Biochemist: What are we starting from, and how does it sit?

The target, a rhodanese-like domain-containing protein from Rhodocyclales: MNRSMLAAATAAVLFSSPALAIDNPSSISGATIVSVGEARAMIEAGVPVFDVRSKNEFAEGHVAGAHNVPYKERSPKVADFDGGKDKFDLSKLPADKQSEMIFYCNGIDCWKSYKASVTAVGAGYTGVKWMRDGYPGWKAAGYPVK

The starting minibinder, 70 residues long: NFLLEQLKAFQDNSEDMTPEQFEAVAEEMLRRLIEAGAPDEHFELLLQIYLQYQEWRANRRRERGEPAGQ

Structure prediction before any mutation:
């Protein structure tokens, strides 16, 4: 595609393209998928929970007690993504690599919490829990929000 | 590389933009890429940013029960 055709195609996409939803993976290596009920029990027991959504999404509503550590997704939505392209501040996670922790975002259509979980596992964390159903699942269960 | 840094910053900040802000920045980036004669890879990145934002926006509207395409 030449540059003139690419520029025209880009402009057309910017004004007319529909968005496509791609389900995040149904399994994860090195971490544990937890239901919203399991996550709630863990949070009540003092396990930290990290909301990896944007700052504005967190401000609009989040799991009660969650900490916001945004995951900046630059990589494609594929299970074996290249996390080196993404931006995620691991210094906000517990210093103890054996700590349990829960990551969530907006459920099956949101890849940020999958990618944050995989990234934490790759950094040596051994207690990573992924609440795959996310904030919508938490709200649907009627659990505490802020 | 200066334009590439601007594209990456746009990508990182896009989810804290309103749709109006996002579209204004996307149009300005497109204009700058065209004027600079940027390589195809920069236009491909801008396209990726746009598609990611629209997917994110649509998923949020679906989760919040908002109408599509406004």
């Amino acid at each position: 595609m030449n540059r003139s055709m690419l520029a025209a195609a880009t402009a057309a996409v910017l004004f007319s393209s529909p968005a496509l939803a791609i389900d995040n993976p149904s399994s994860i290596s090195g971490a544990t998928i937890v239901s919203v009920g399991e996550a709630r029990a863990m949070i009540e027991a003092g396990v930290p929970v990290f909301d990896v959504r944007s700052k504005n999404e967190f401000a609009e509503g989040h799991v009660a007690g969650a900490h916001n550590v945004p995951y900046k997704e630059r990589s494609p939505k594929v299970a074996d993504f290249d996390g080196g392209k993404d931006k995620f501040d691991l210094s906000k996670l517990p210093a103890d690599k054996q700590s349990e922790m829960i990551f969530y975002c907006n459920g099956i259509d949101c890849w940020k919490s999958y990618k944050a979980s995989v990234t934490a596992v790759g950094a040596g964390y051994t207690g990573v829990k992924w609440m795959r159903d996310g904030y919508p699942g938490w709200k649907a269960a009627g659990y505490p929000v802020k | 590389n200066f334009l590439l840094e601007q594209l990456k910053a746009f990508q990182d900040n896009s989810e804290d933009m309103t749709p109006e802000q996002f579209e204004a920045v996307a149009e300005e980036m497109l204009r700058r890429l065209i004027e600079a004669g940027a390589p195809d890879e920069h236009f491909e990145l801008l396209l990726q940013i746009y598609l990611q934002y629209q997917e994110w926006r649509a998923n949020r509207r679906r989760e919040r029960g908002e109408p599509a395409g406004q």

Structural biologist: Every structure and effect on binding here comes from computation, not experiment. The binder's first helix meets target K72 and R74, and the following loop reaches target K55, N56 and K112. Helices two and three lie against the target's hydrophobic N-terminal stretch, and the third continues past target E57, E60, D109 and P136.

Biochemist: Binder loop residue D16 hydrogen-bonds to target N56, and R60 in helix three pairs with target E60. Do D16Q and R60N leave binding better or worse?

Structural biologist: Worse, by prediction. No reliable placement emerges, so the contacts are unknown. Disturbing two polar anchors together is a plausible cause.

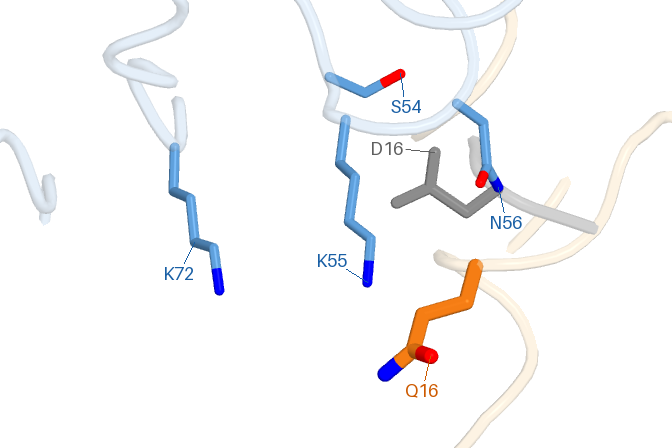
D16Q near target S54, K55, N56 and K72, with the old side chain gray, the new one orange and target residues blue. Only one of the repeated predictions is pictured each time, with dashes for its possible hydrogen bonds; some don't hold up in repeat predictions, and the text doesn't count them.

Biochemist: How do F43M and Q54L in helix three affect recognition? F43 rests against target L6 and A7, while Q54 grazes target A19.

Structural biologist: Predicted recognition is essentially the same, so the starting design remains the incumbent. Neither new residue keeps a consistent contact, and binder G37 loses its hydrogen bond to target R3, suggesting these contacts are dispensable.

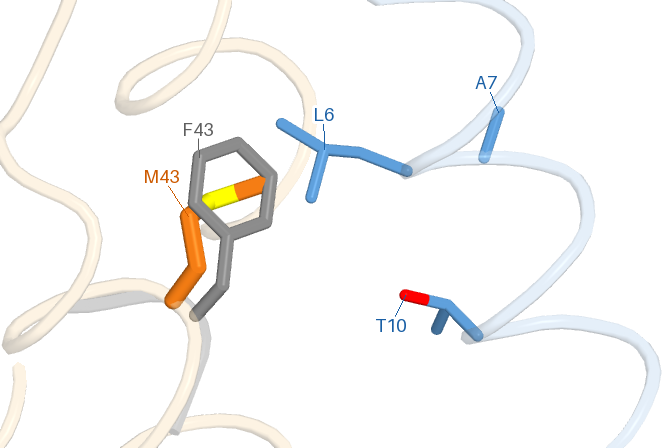
F43M beside target L6, A7 and T10.

Biochemist: In helix one, K8 brushes target R74 and A9 has no regular partner. Do K8F and A9E make a better or a worse binder?

Structural biologist: A better one, as modelled, and both changes carry forward. F8 lies against target R74, while E9 just reaches target K87. A ring probably suits arginine better than another positive charge does, though either change could be responsible.

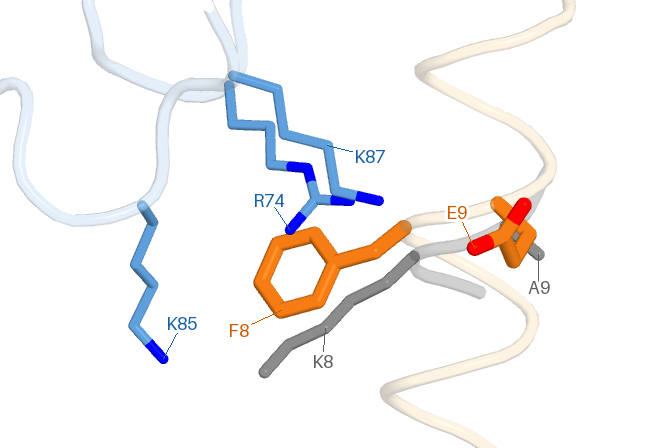
K8F and A9E with target R74, K85 and K87.

Biochemist: Should I expect D16N and Y50M to leave binding intact? D16 hydrogen-bonds to target S54 and N56, and Y50, in helix three, to the backbone of target L14.

Structural biologist: Expect it to worsen. The binder shifts, N16 only skims target N56, and M50 meets target T10. Despite new hydrogen bonds elsewhere, binder D12 lets go of target K72 and K87. A loosened loop or the missing tyrosine hydroxyl could explain it.

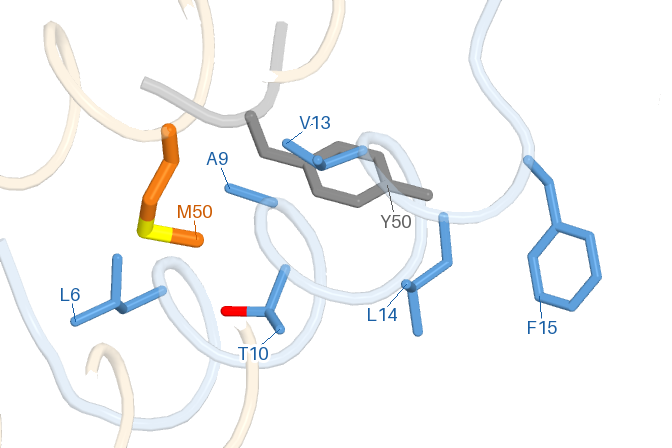
Y50M among target T10, V13, L14 and their neighbours.

Biochemist: F8 leans on target R74, and L51 in helix three grazes target V13 and S17. After F8L and L51F, how does the binder compare with the incumbent?

Structural biologist: It is predicted to bind comparably, and neither change is kept. L8 still covers target R74 and F51 meets target V13, so position 8 may not require a ring.

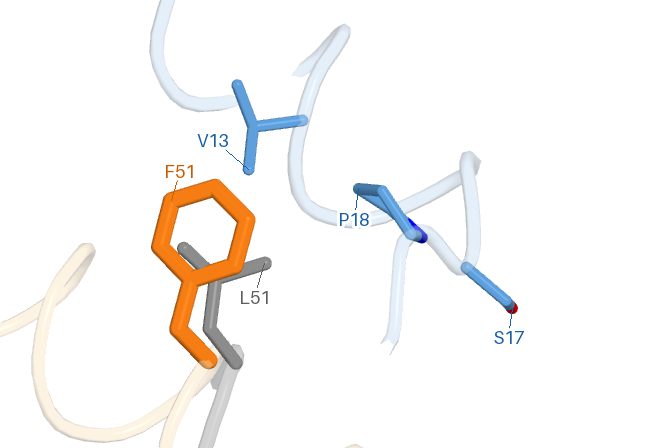
L51F beside target V13, S17 and P18.

Biochemist: Tell me whether E15K and L46V help or hurt. Loop residue E15 forms a salt bridge with target K112, close to target E57; L46 in helix three has no stable contact.

Structural biologist: Predicted binding is far worse, with no dependable pose. Lysine probably turns the attraction to target K112 into repulsion, although valine could also weaken the helix.

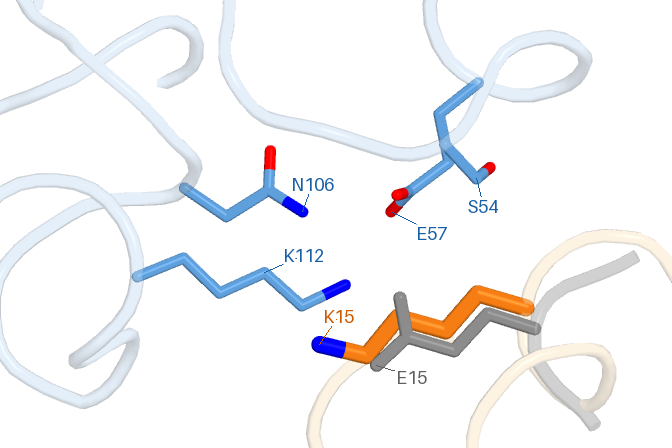
E15K with target S54, E57, N106 and K112.

Biochemist: What happens to recognition with E15P and Q52L? E15 has that same salt bridge, and Q52 in helix three brushes target S75.

Structural biologist: It suffers badly in the prediction. Again no placement is trustworthy. Proline removes the charge and restricts the loop's backbone, and either might matter.

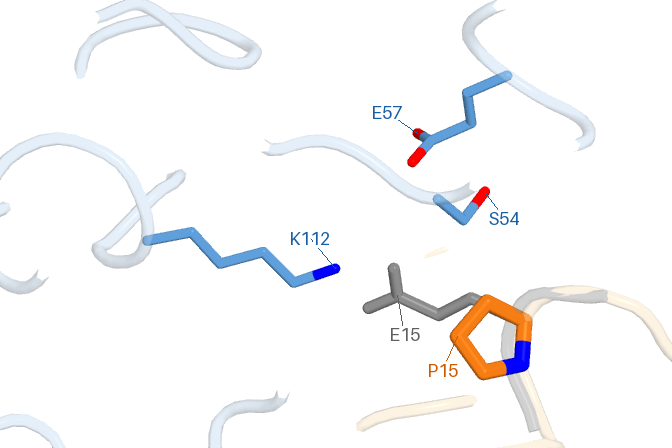
E15P laid onto the earlier design's pose, near target S54, E57 and K112.

Biochemist: In helix three, E44 has no lasting contact and E63 rests on target P136. Is the binder better or worse with E44A and E63M?

Structural biologist: Better, computationally, and it becomes the incumbent. The binder repositions, with M63 against target N106 and P136. Methionine plausibly suits the proline ring better than a carboxylate does, but this round cannot separate the changes.

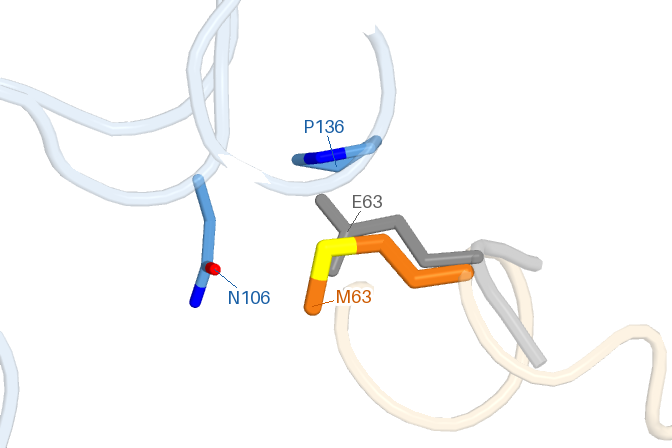
E63M beside target N106 and P136.

Biochemist: Would F8E and E55D preserve binding or alter it? F8 sits against target R74, while E55 in helix three skims target L20, A21 and I22.

Structural biologist: They alter predicted binding for the worse. In a shifted pose, E8 forms salt bridges with target R74 and K85, and D55 grazes target L20 and A21. Perhaps those bridges cannot repay the cost of shedding water, or aspartate destabilises the helix.

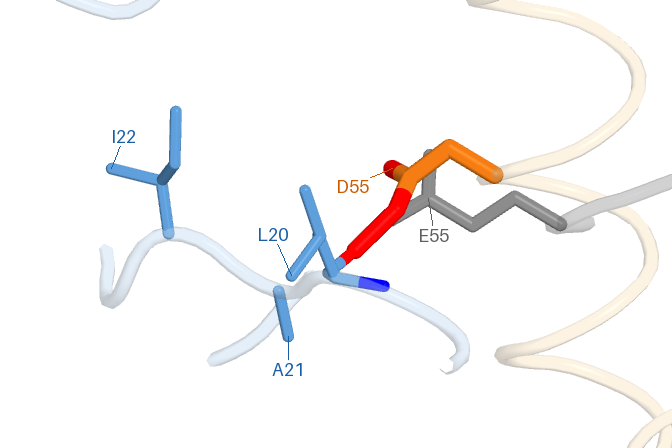
E55D near target L20, A21 and I22.

Biochemist: Q11 in helix one lies against target R74, and E55 still skims that hydrophobic patch. How does a binder with Q11K and E55F compare?

Structural biologist: It is predicted to bind better, and both changes stay. The pose adjusts: K11 hydrogen-bonds to the backbone of target E73, F55 presses on target A21 and D109, and binder E5 pairs with target R74, though two other salt bridges go. Phenylalanine likely fits the patch better than an acid, but K11 may contribute too.

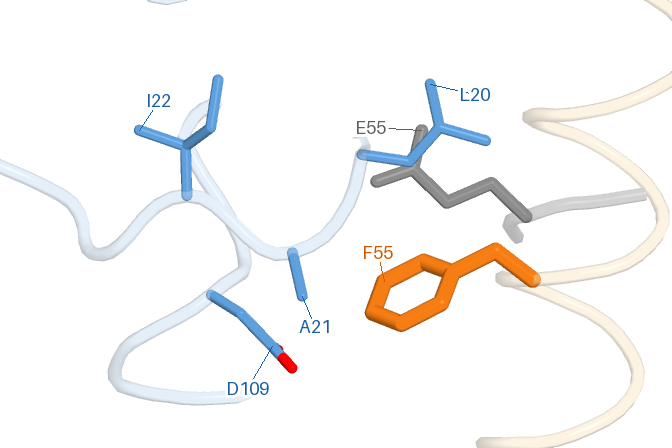
E55F with target L20, A21, I22 and D109.

Biochemist: F10 in helix one has no firm target contact, and L51 now touches target L14 and L20. Is binding better or worse after F10L and L51A?

Structural biologist: Neither; computed binding is about equal, and the incumbent stands. A51 reaches both target leucines, so bulk seems unnecessary there.

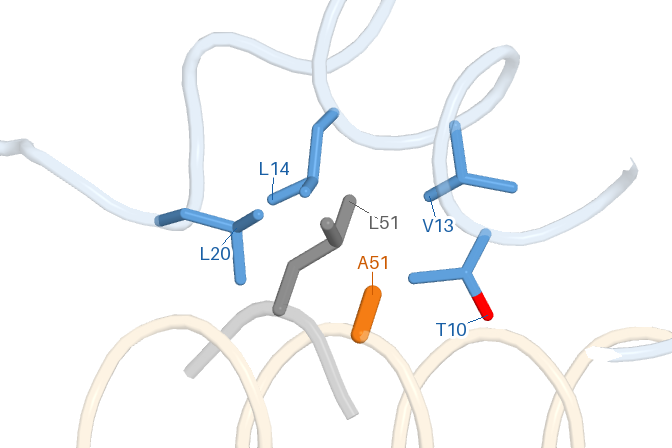
L51A among target T10, V13, L14 and L20.

Biochemist: Help me understand how W56H and N59R affect recognition. In helix three, W56 lies against target E57 and hydrogen-bonds to it, while N59 hydrogen-bonds to target D109.

Structural biologist: Modelled recognition suffers. The binder moves, and R59 gains a salt bridge to target D109, but H56 disengages and binder M63 leaves target N106. Histidine may be too small to replace the indole.

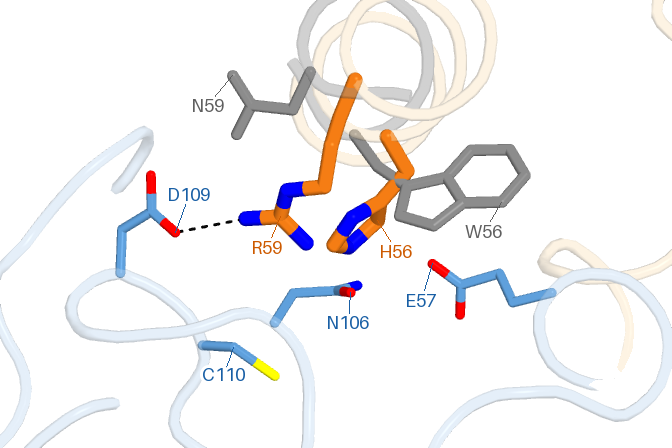
W56H and N59R with target E57, N106, D109 and C110.

Biochemist: With F8 on target R74 and E15 paired with target K112, do F8Y and E15Q give a better or a worse binder?

Structural biologist: A far worse one, by prediction. Y8 keeps its packing and Q15 hydrogen-bonds to target K112, but binder K11 loses target E73. A neutral hydrogen bond probably cannot replace the charge pair, though the tyrosine may share the blame.

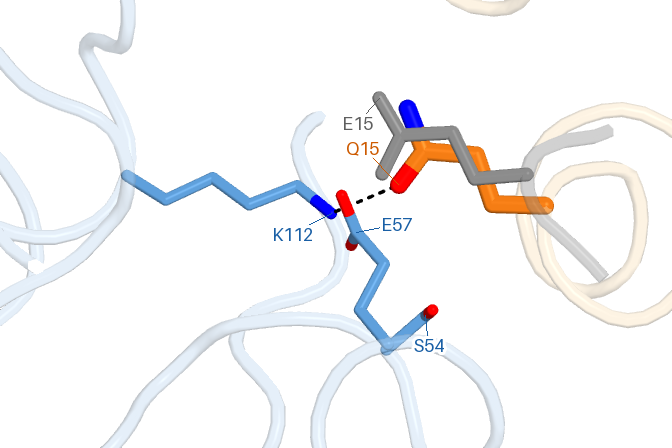
E15Q beside target S54, E57 and K112.

Biochemist: Should binding hold steady with D40P and W56Q? D40, early in helix three, has no regular partner now, and W56 holds target E57.

Structural biologist: It is predicted to fall sharply. P40 only brushes target A9, Q56 scarcely reaches target E57, and the shifted pose takes binder F55 off target A21 and D109. The tryptophan may help seat this helix, which proline could also disturb.

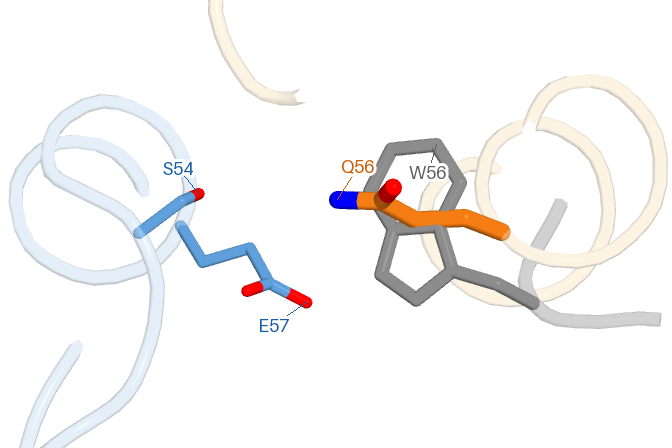
W56Q near target S54 and E57.

Biochemist: A44 makes no consistent contact, and N59 bonds to target D109. Following A44E and N59Q, where does the binder stand?

Structural biologist: Level with the incumbent in predicted binding, so neither is adopted. Q59 keeps the hydrogen bond and E44 stays unengaged. That glutamate can return hints that M63 drove the earlier gain.

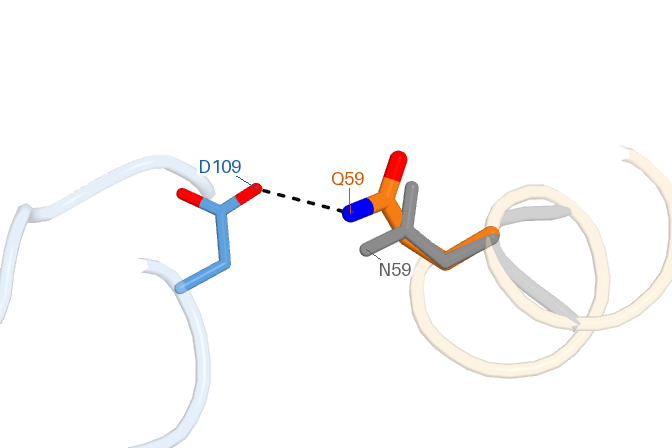
N59Q at target D109, with the old binder laid onto the new pose.

Biochemist: E9 now grazes target R74, and A44 remains without a partner. Do E9Y and A44K strengthen or weaken binding?

Structural biologist: They weaken predicted binding greatly. Neither new residue settles on the target, and binder E5 loses its bridge to target R74. The contacts hardly explain so large a drop; losing negative charge near a basic patch is one possibility.

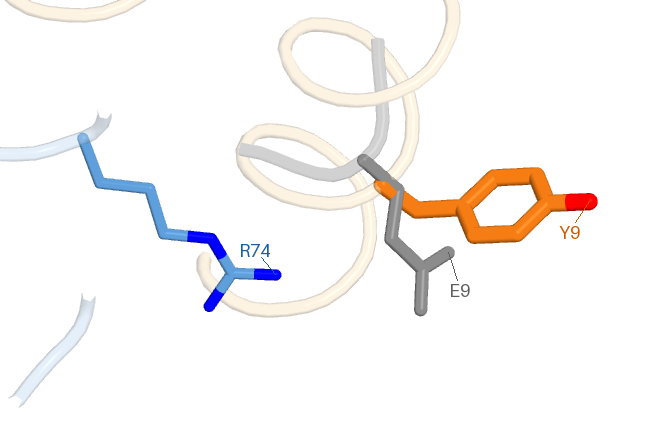
E9Y near target R74.

Biochemist: What do E15Y and M63F do to recognition? E15 pairs with target K112, and M63 rests on target N106 and P136.

Structural biologist: It suffers severely in the model. The binder shifts, Y15 makes only glancing contacts, F63 finds no stable partner, and binder D16 loses much of its hold on target K55 and N56. The missing charge and the bulkier rings may both contribute.

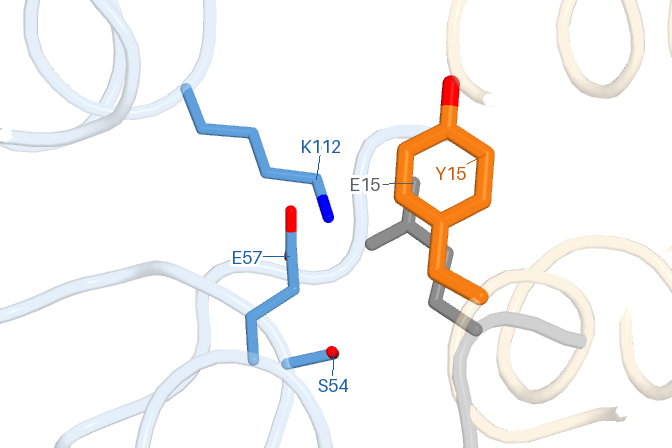
E15Y with target S54, E57 and K112.

Biochemist: Which design comes out best overall?

Structural biologist: The one carrying K8F, A9E, Q11K, E44A, E55F and E63M. It is predicted to bind far better than the start, with a confidently modelled interface.

Its sequence: NFLLEQLFEFKDNSEDMTPEQFEAVAEEMLRRLIEAGAPDEHFALLLQIYLQYQFWRANRRRMRGEPAGQ

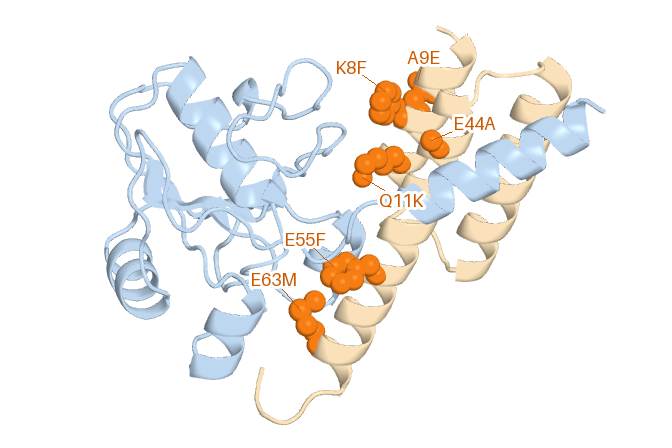
The final complex, with the target pale blue, the binder pale orange and side chains that differ from the start as orange spheres.

Biochemist: So what does this target want from a binder?

Structural biologist: The predictions favor acids at binder positions 5 and 12 and a hydrophobic side chain at 8, all around target R74, with K11 reaching the neighbouring backbone. In the binder's loop, they favor E15 for target K112 and D16 for target K55 and N56.

Along helix three, they favor phenylalanine at 55, tryptophan at 56 against target E57, an amide at 59 for target D109, and methionine at 63 against target P136. Binder R60 and R64 pair with target E60, while L47 and L51 cover the target's hydrophobic stretch. Binder positions 43 and 51 look tolerant.

Changes come in pairs here, so individual blame is uncertain. Still, every variant replacing binder E15, D16 or W56 fares worse in the predictions. Avoid those replacements, be wary of removing the acid at 9 while adding lysine at 44, and do not assume that an extra salt bridge means a gain.